# Fitting a minibinder to a GyrI-like protein

A site that mixes oily and polar groups poses a chemical problem. Covering its hydrocarbon releases water favorably, but any polar group covered along with it needs a new hydrogen-bond partner. The GyrI-like small molecule binding protein from Sulfurirhabdus autotrophica presented such a site, with aliphatic side chains and prolines among tyrosines, amides and charged residues.

Target sequence: MFFIGPIIIVFWMMGAFNSATVEITQRGPYHYAYLEHIGRYDKLIDKQNRVYQILKEQNITAHAPISVLQNDPEITPKKDLHSQAGYILESGAQAREPLLMADIPARRVLVVNVKANPVIAPSIAYKALAEYLKSHQMKLVLPTVEIYQNKGLTVEMDI

Starting minibinder, 84 residues: SEEELREARKAYIEELREKLRNGELTPKQFLEIIQKLVKAFKENGQVDQMIEFFGSPEFNEVWEENEEEIQREYPGSTNFGYFR

Co-folded model of the target and the binder:
């Protein structure tokens, strides 16, 4: 039995406009439509834009963008990287082909929340995640789930 | 020196801001410059300097001023790891 509860770490980065927090909490569930993406993660945007357009054509409301990254890009050849690019939908919504559907149950995660512009938000998030894992002698667990909100990026890792 | 680098950063960001405002630089060209800079920072192991550069108040102001037009050219660029 752990006698240490959830740990919240606030990182001050680049003044008052940028911040990162790391905590352990319950997140989900997520109901989403997606396309599979094989290759470089910096090319996910094209696939995600395609999902958005298909949802519009199907008259289905797209909520937050969601990406599920299957592999660690530091140790995986770029051509072998697999991910899902998608959008969260309302409960009960059903996208049609060529889109795929998936659900992530509510579960306990290590979550990194970043408030920063999109140029730096992923770098801040994974830097904070890596530092937390190292300082707590934890390993990266894949996939990671990225959810983009109006004010930033959330990265979730199952624990 | 750190002060010299900080002042050079501010001057460059202001130059980009002025070029965007007067039409010498399109939002697409702005994003291309940013992508090249991000790539250069990462290839030189300068992720901390990259975060300082693009996380500065000066850069955030330029980003916010142009965010709607950037979103029109690249839908969702403000919502994903475009610069990953």
């Amino acid at each position: 039995m752990f006698f240490i509860g959830p740990i919240i770490i606030v990182f001050w980065m680049m003044g008052a406009f940028n911040s990162a927090t790391v905590e352990i909490t319950q997140r989900g569930p997520y109901h989403y439509a997606y396309l599979e993406h094989i290759g470089r993660y910096d090319k996910l945007i094209d696939k995600q834009n395609r999902v958005y357009q298909i949802l519009k054509e199907q008259n289905i409301t797209a909520h937050a963008p969601i990406s599920v990254l299957q592999n660690d890009p530091e140790i995986t050849p770029k051509k072998d990287l697999h991910s899902q690019a998608g959008y969260i939908l309302e409960s009960g919504a059903q996208a049609r082909e060529p889109l795929l559907m998936a659900d992530i149950p509510a579960r306990r995660v290590l979550v990194v929340n970043v408030k920063a512009n999109p140029v730096i938000a992923p770098s801040i998030a994974y830097k904070a995640l890596a530092e937390y894992l190292k300082s707590h002698q934890m390993k990266l667990v894949l996939p990671t789930v990225e959810i983009y909100q109006n004010k930033g990026l959330t990265v979730e890792m199952d624990i | 020196s750190e002060e010299e680098l900080r002042e050079a950063r501010k001057a460059y960001i202001e130059e980009l801001r002025e070029k965007l405002r007067n039409g010498e630089l399109t939002p697409k060209q702005f994003l291309e410059i940013i992508q090249k800079l991000v790539k250069a920072f990462k290839e030189n192991g300068q992720v901390d300097q990259m975060i300082e550069f693009f996380g500065s108040p000066e850069f955030n102001e330029v980003w916010e001023e142009n965010e709607e037009e950037i979103q029109r050219e690249y839908p969702g660029s403000t919502n994903f790891g475009y610069f990953r």

All structures and outcomes here were predicted by a structural model and remain plausible but unverified. Each mutant was built from the best design so far, called the parent, and compared with it.

At the start, binder Ile34, Ile51, Phe54, Phe59 and Trp63, in helices 2 to 4, covered a hydrophobic patch around target Val119 and Ile120. Binder Asp48 paired with target Lys127, while the binder's C-terminal loop reached target Tyr41, Glu146 and Tyr148.

## T78N and R84L

The loop changes T78N and R84L left predicted binding about the same. Binder Arg84 had formed a salt bridge with target Glu146 and rested against Tyr41 and Tyr126, whereas leucine lay on target Pro122. Binder Asn78 only grazed target Tyr148, though its neighbor Asn79 settled against that ring. New packing may have offset the lost charge pair. The parent was kept.

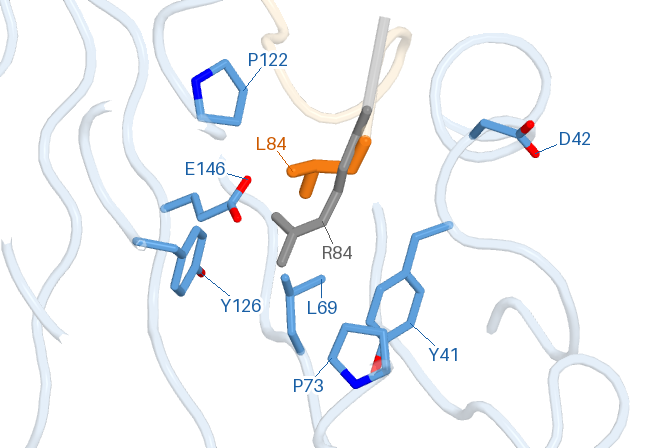
R84L, with the old side chain gray, the new one orange and target residues, including Tyr41, Pro122, Tyr126 and Glu146, blue. These views use one predicted model apiece and draw its polar contacts as dashes; a bond that most other predictions lack is treated as absent in the text.

## F83E

F83E, in the loop, was expected to leave affinity essentially unchanged. The ring's contact with target Val119 disappeared, and glutamate scarcely reached target Arg40. As the binder shifted, its Thr78 and Asn79 gained hydrogen bonds while its Phe80 and Tyr82 lost packing, perhaps an even trade. The change was not retained.

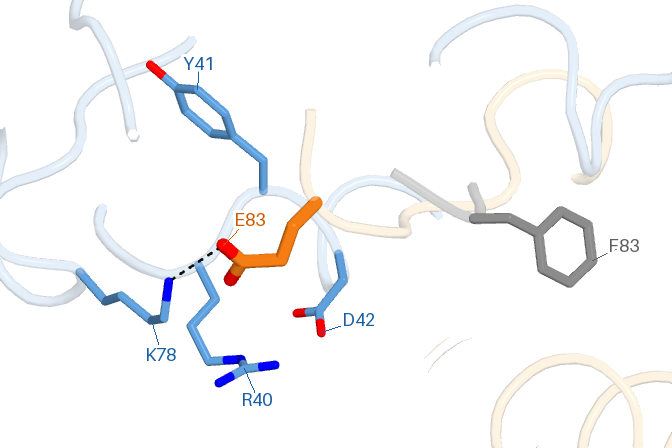
F83E near target Arg40, Tyr41 and Asp42, with the old binder superimposed on the new pose.

## K39R, Y82I and R84F

The mutant combining K39R in helix 2 with Y82I and R84F in the loop was predicted to bind more tightly, and became the parent. Binder Arg39 formed a salt bridge with target Asp42, where lysine had lacked a steady partner. Position 82 lost its hold on target Ile45. In the shifted pose, binder Phe84 gave up the salt bridge to target Glu146 and nestled against Tyr41, Leu69 and Tyr126. An aromatic ring plausibly suited those neighbors, but no single change could be credited.

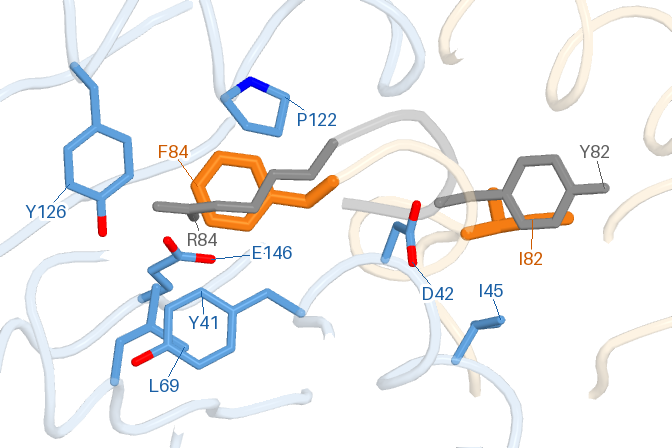
R84F and Y82I among target Tyr41, Ile45, Leu69, Tyr126 and Glu146.

## Q35A, G76M and N79L

Q35A in helix 2, with G76M and N79L in the loop, brought a predicted loss. Alanine removed a faint contact with target Asp42, and both new loop side chains gathered on target Pro118. The binder moved, gaining other loop contacts but lifting its Pro75 off target Tyr52. Extra hydrophobic contact apparently did not repay the rearrangement.

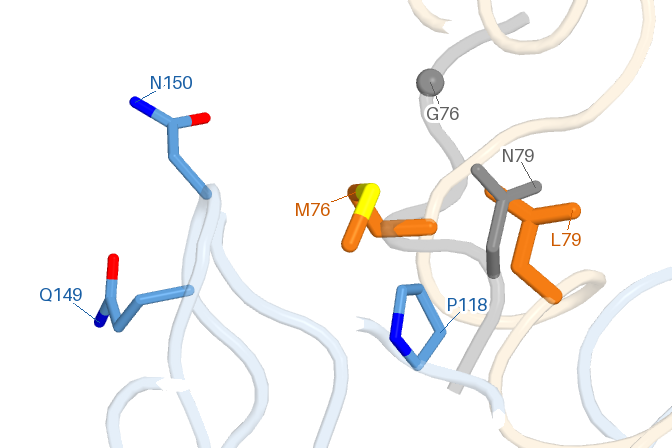
G76M and N79L near target Pro118, Gln149 and Asn150, with the old binder overlaid on the new pose.

## R39M

Predicted binding held steady with R39M in helix 2, and the parent stayed. Arginine had paired with target Asp42 but also sat near the positive Arg40 and Lys43. Methionine removed attraction and repulsion together, so the effects may have cancelled. Binder Phe84 also slipped away from target Tyr41 and Leu69.

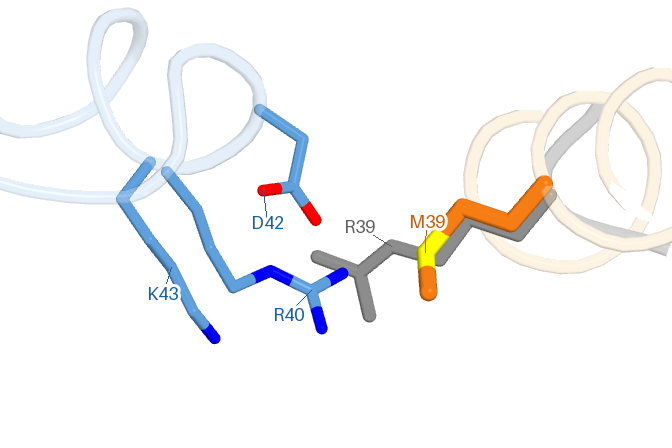
R39M beside target Arg40, Asp42 and Lys43.

## F54Y and G55N

Together, F54Y and G55N in helix 3 were expected to reduce affinity sharply. Tyrosine preserved the backbone hydrogen bond to target Asn117 and the packing on Val119, and both new residues pressed against target Ile120. These contacts did not explain the loss. Burying polar groups or crowding the space left by glycine could have contributed.

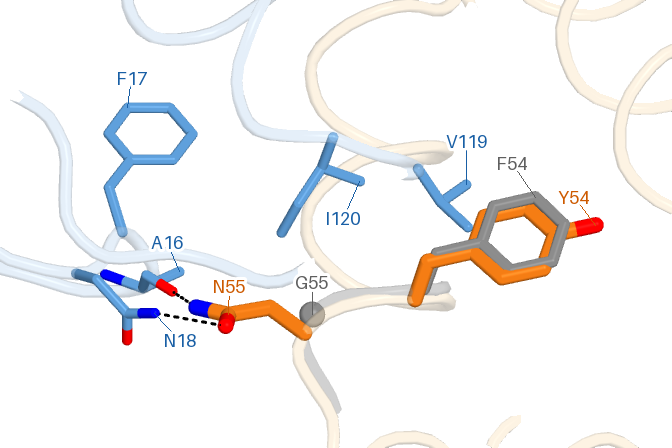
F54Y and G55N with target Phe17, Asn18, Val119 and Ile120.

## M50V

Predicted binding was far weaker with M50V in helix 3. Both side chains merely brushed target Val119, Ile120 and Ser123, although binder Trp63 lost contact with target Asn117. Direct contacts thus explained little. Valine branches close to the backbone and suits helices less well than methionine, so it may have disturbed the binder's own structure.

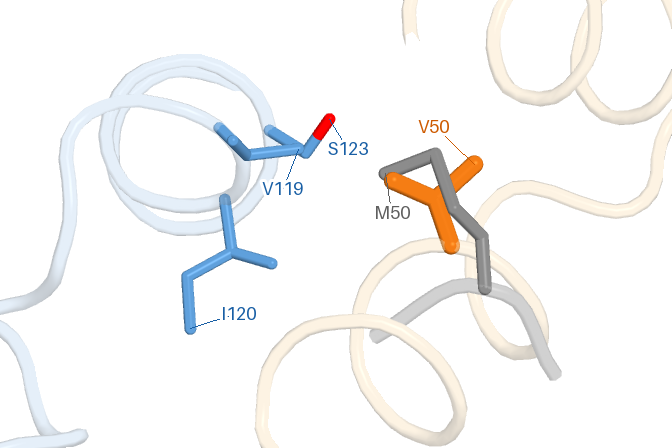
M50V opposite target Val119, Ile120 and Ser123.

## K42M and P57T

The mutant with K42M in helix 2 and P57T in helix 4 was inferior by the score. Binder position 42 lost a glancing contact with target Ser123, and position 57 had no steady partner before or after. The interface offered no clear cause.

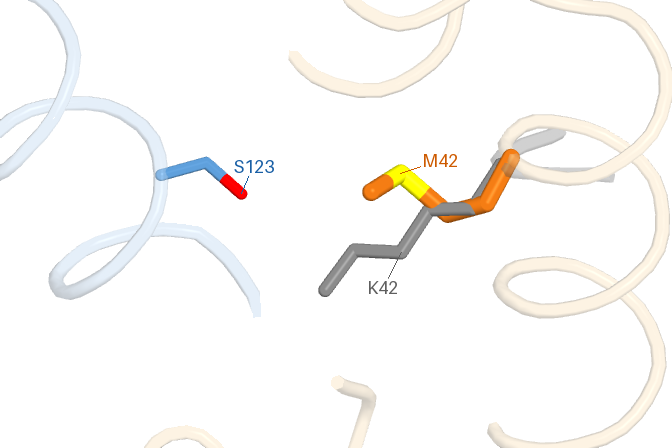
K42M near target Ser123.

## P75V and G76F

The loop pair P75V and G76F was predicted to bind more weakly. Binder Pro75 had rested on target Tyr52. Valine hardly reached that ring, and the new phenylalanine took over the contact. Proline restricts a backbone while glycine permits unusual turns, so replacing both may have cost the loop a useful shape.

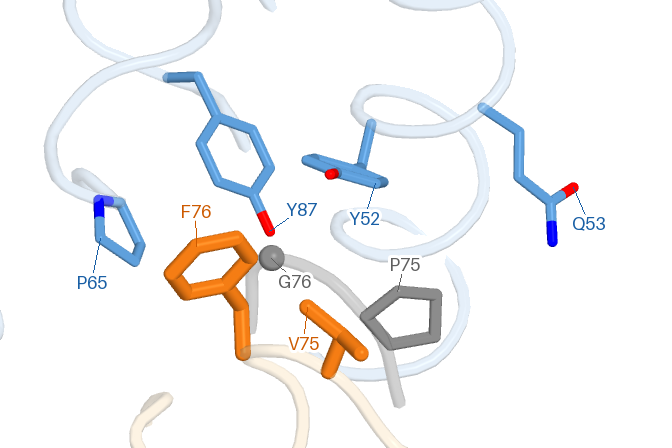
P75V and G76F with target Tyr52, Pro65 and Tyr87.

## G55V

G55V in helix 3 gave a predicted loss. Glycine had lightly touched target Ile120, whereas valine reached target Asn18. Binder Met50 gained contact with target Ile120, but binder Ile51 came away from target Ser123 and Ile124. The added bulk probably changed how the helix sat, which would also fit the earlier mutant containing G55N.

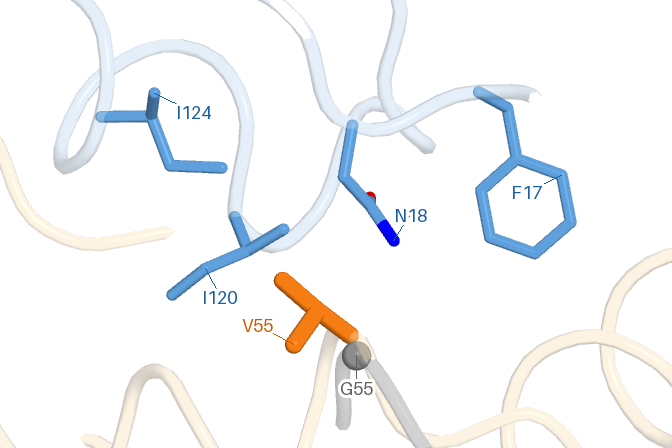
G55V among target Phe17, Asn18, Ile120 and Ile124.

## T78F

The loop change T78F made no appreciable difference to predicted affinity. Phenylalanine kept threonine's packing on target Tyr148, added a backbone hydrogen bond to it and reached target Pro118. In the shifted pose, binder Phe83 gained target Leu69, Pro73 and Tyr126, while binder Phe84 left target Tyr41 and Leu69. Gains and losses seemed to balance, and Thr78 stayed.

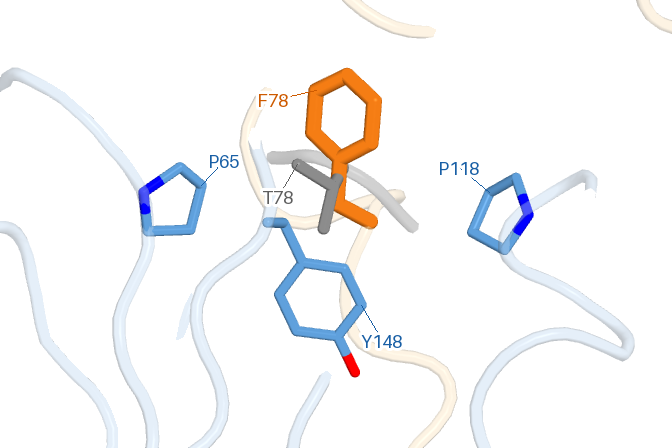
T78F beside target Pro65, Pro118 and Tyr148.

## Y74E and T78F

Pairing Y74E with T78F in the loop was also neutral by the score. Glutamate hydrogen-bonded to target Asn49, against which tyrosine had only leaned, and binder Phe78 again met target Pro118 and Tyr148. The binder shifted and its Phe84 left target Leu69 and Tyr126, possibly offsetting the new contacts. Neither change was carried forward.

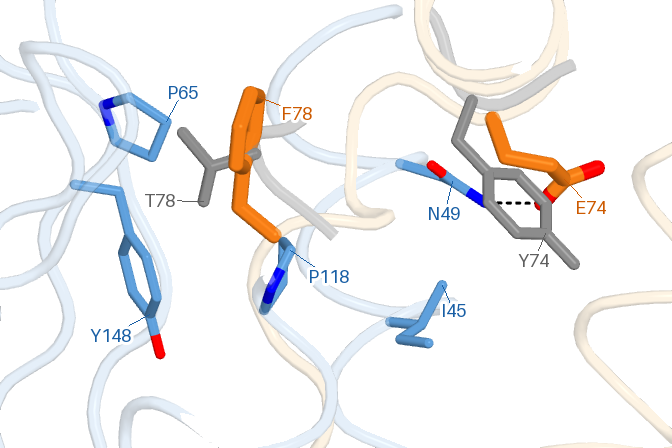
Y74E and T78F with target Asn49, Pro118 and Tyr148.

## R39K, P57M and F59Y

R39K in helix 2, with P57M and F59Y in helix 4, produced a large predicted loss. The binder could not be placed reliably, so its new contacts were unknown. Lys39 had been tolerated at the start, which cast suspicion on helix 4. There, tyrosine added a hydroxyl to a ring that had covered target Val119, and methionine removed proline's backbone constraint.

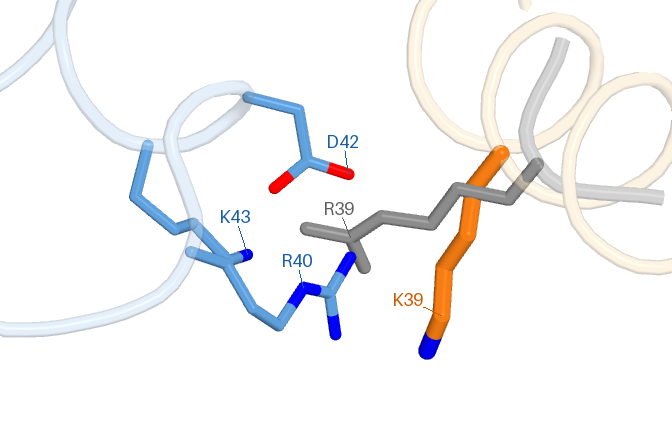
R39K with target Arg40, Asp42 and Lys43.

## Q35F, G55V and T78D

Combining Q35F in helix 2, G55V in helix 3 and T78D in the loop was expected to reduce affinity greatly. Binder Phe35 found target Ile45 and binder Val55 met target Phe17, but aspartate abandoned threonine's contact with target Tyr148. Binder Ile51 again lost packing, and binder Phe59 left target Val119. Disturbing helices and loop together may explain a larger loss than with G55V alone.

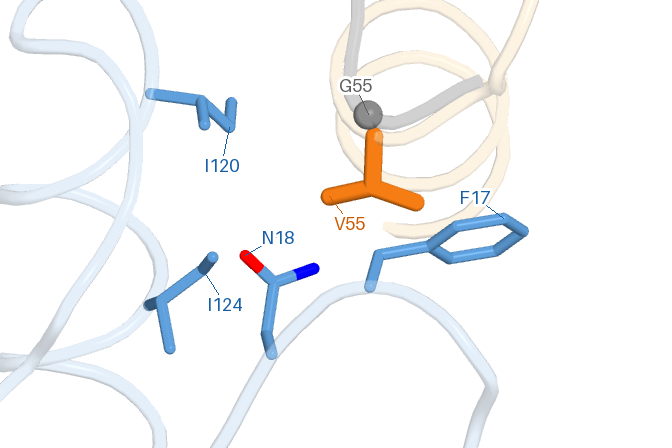
G55V near target Phe17, Asn18, Ile120 and Ile124.

## Y74Q

Predicted binding was stronger with the loop change Y74Q, and this mutant became the parent. Glutamine replaced tyrosine's packing on target Asn49 with a hydrogen bond. As the pose adjusted, the backbone of binder Pro75 bonded to target Tyr87, and binder Gln35 and Asn79 reached target Ile45 and Leu44, respectively. Glutamate had also bonded to Asn49, alongside T78F and without benefit, so the neutral amide or the wider adjustment may have mattered.

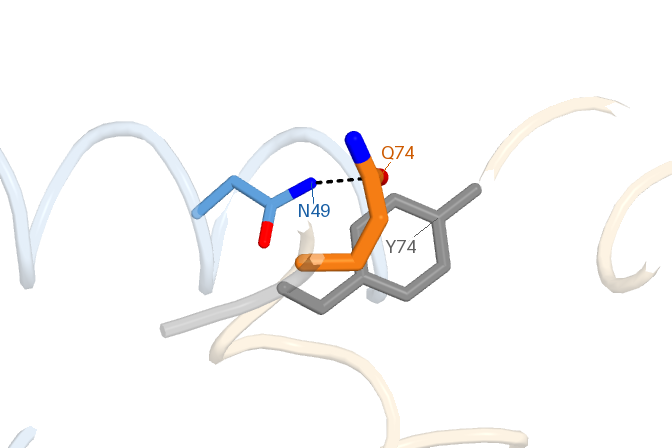
Y74Q beside target Asn49.

## T78Q and G81T

T78Q and G81T, both in the loop, were expected to enhance affinity and were carried forward. Position 78 moved from target Tyr148 to Pro65, while binder Asn79 gained a hydrogen bond to that tyrosine. Where glycine had made only faint contacts, binder Thr81 fitted against target Tyr41, Leu44 and Leu69 and hydrogen-bonded to Glu146 and Tyr148. Threonine's methyl and hydroxyl seemed well matched to this mixed pocket, although the two changes were not separated.

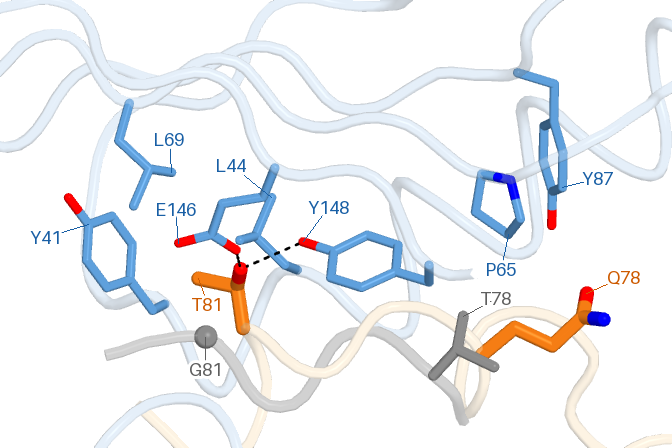
T78Q and G81T among target Tyr41, Leu44, Pro65, Leu69, Glu146 and Tyr148.

## T81V

With T81V, the binder was predicted to bind far more weakly. Valine is nearly threonine's shape, with a methyl replacing the hydroxyl. It still touched target Leu44 and Leu69, but lost both hydrogen bonds and put hydrocarbon against target Glu146. Its loop neighbor Phe80 also lost target Ala121, Pro122 and Tyr148. The hydroxyl was therefore probably important for satisfying the pocket's polar groups, and a new salt bridge from binder Glu43 to target Arg40 did not compensate.

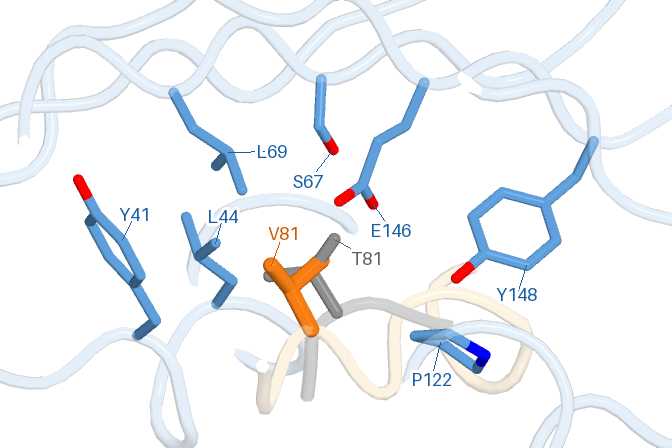
T81V with target Leu44, Leu69, Glu146 and Tyr148.

## F54R, F59A and Q74W

The mutant carrying F54R in helix 3, F59A in helix 4 and Q74W in the loop was far inferior by the score. No trustworthy arrangement of the complex emerged. The changes removed two rings that had covered target Val119 and the amide that had bonded to target Asn49, any of which might have contributed.

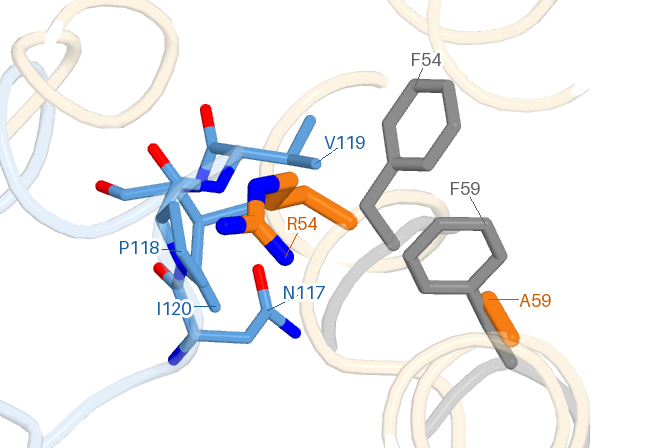
F54R and F59A, overlaid on the parent's pose, with target Asn117, Pro118, Val119 and Ile120.

## The final design

The best design came from the T78Q and G81T mutant and also carried K39R, Y74Q, Y82I and R84F. Its predicted binding was far stronger than at the start, and its interface was modelled with confidence.

Final sequence: SEEELREARKAYIEELREKLRNGELTPKQFLEIIQKLVRAFKENGQVDQMIEFFGSPEFNEVWEENEEEIQREQPGSQNFTIFF

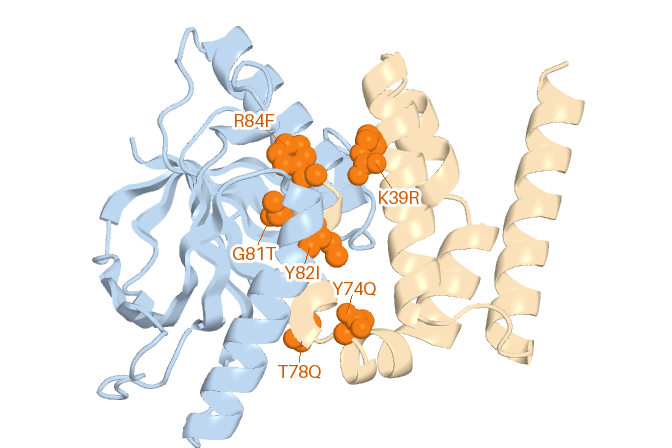
The final complex, with the target pale blue, the binder pale orange and side chains that differ from the start as orange spheres.

## What this target wanted from a binder

The predictions favored hydrophobic cover for target Pro118, Val119, Ile120 and Ile124, supplied by binder Ile34, Ile51, Phe54, Phe59, Trp63 and Phe83. Around it, binder Asp48 and Asn60 gave polar partners to target Lys127 and Asn117.

In the binder's loop, they favored a small, hydroxyl-bearing side chain at 81 for target Glu146 and Tyr148, and glutamine at 74 for target Asn49. Binder Asn79 added hydrogen bonds, with Phe80 and Phe84 providing aromatic packing. Binder positions 39, 78, 83 and 84 tolerated some variety in the parents where they were tested.

The predictions disfavored valine in place of binder Met50, Gly55 or Thr81. Less certainly, because the changes came in groups, they argued against polar replacements for binder Phe54 and Phe59 and against losing Pro57, Pro75 or Gly76. Overall, they favored keeping the helices closely seated and giving covered polar groups a partner over simply adding hydrophobic bulk.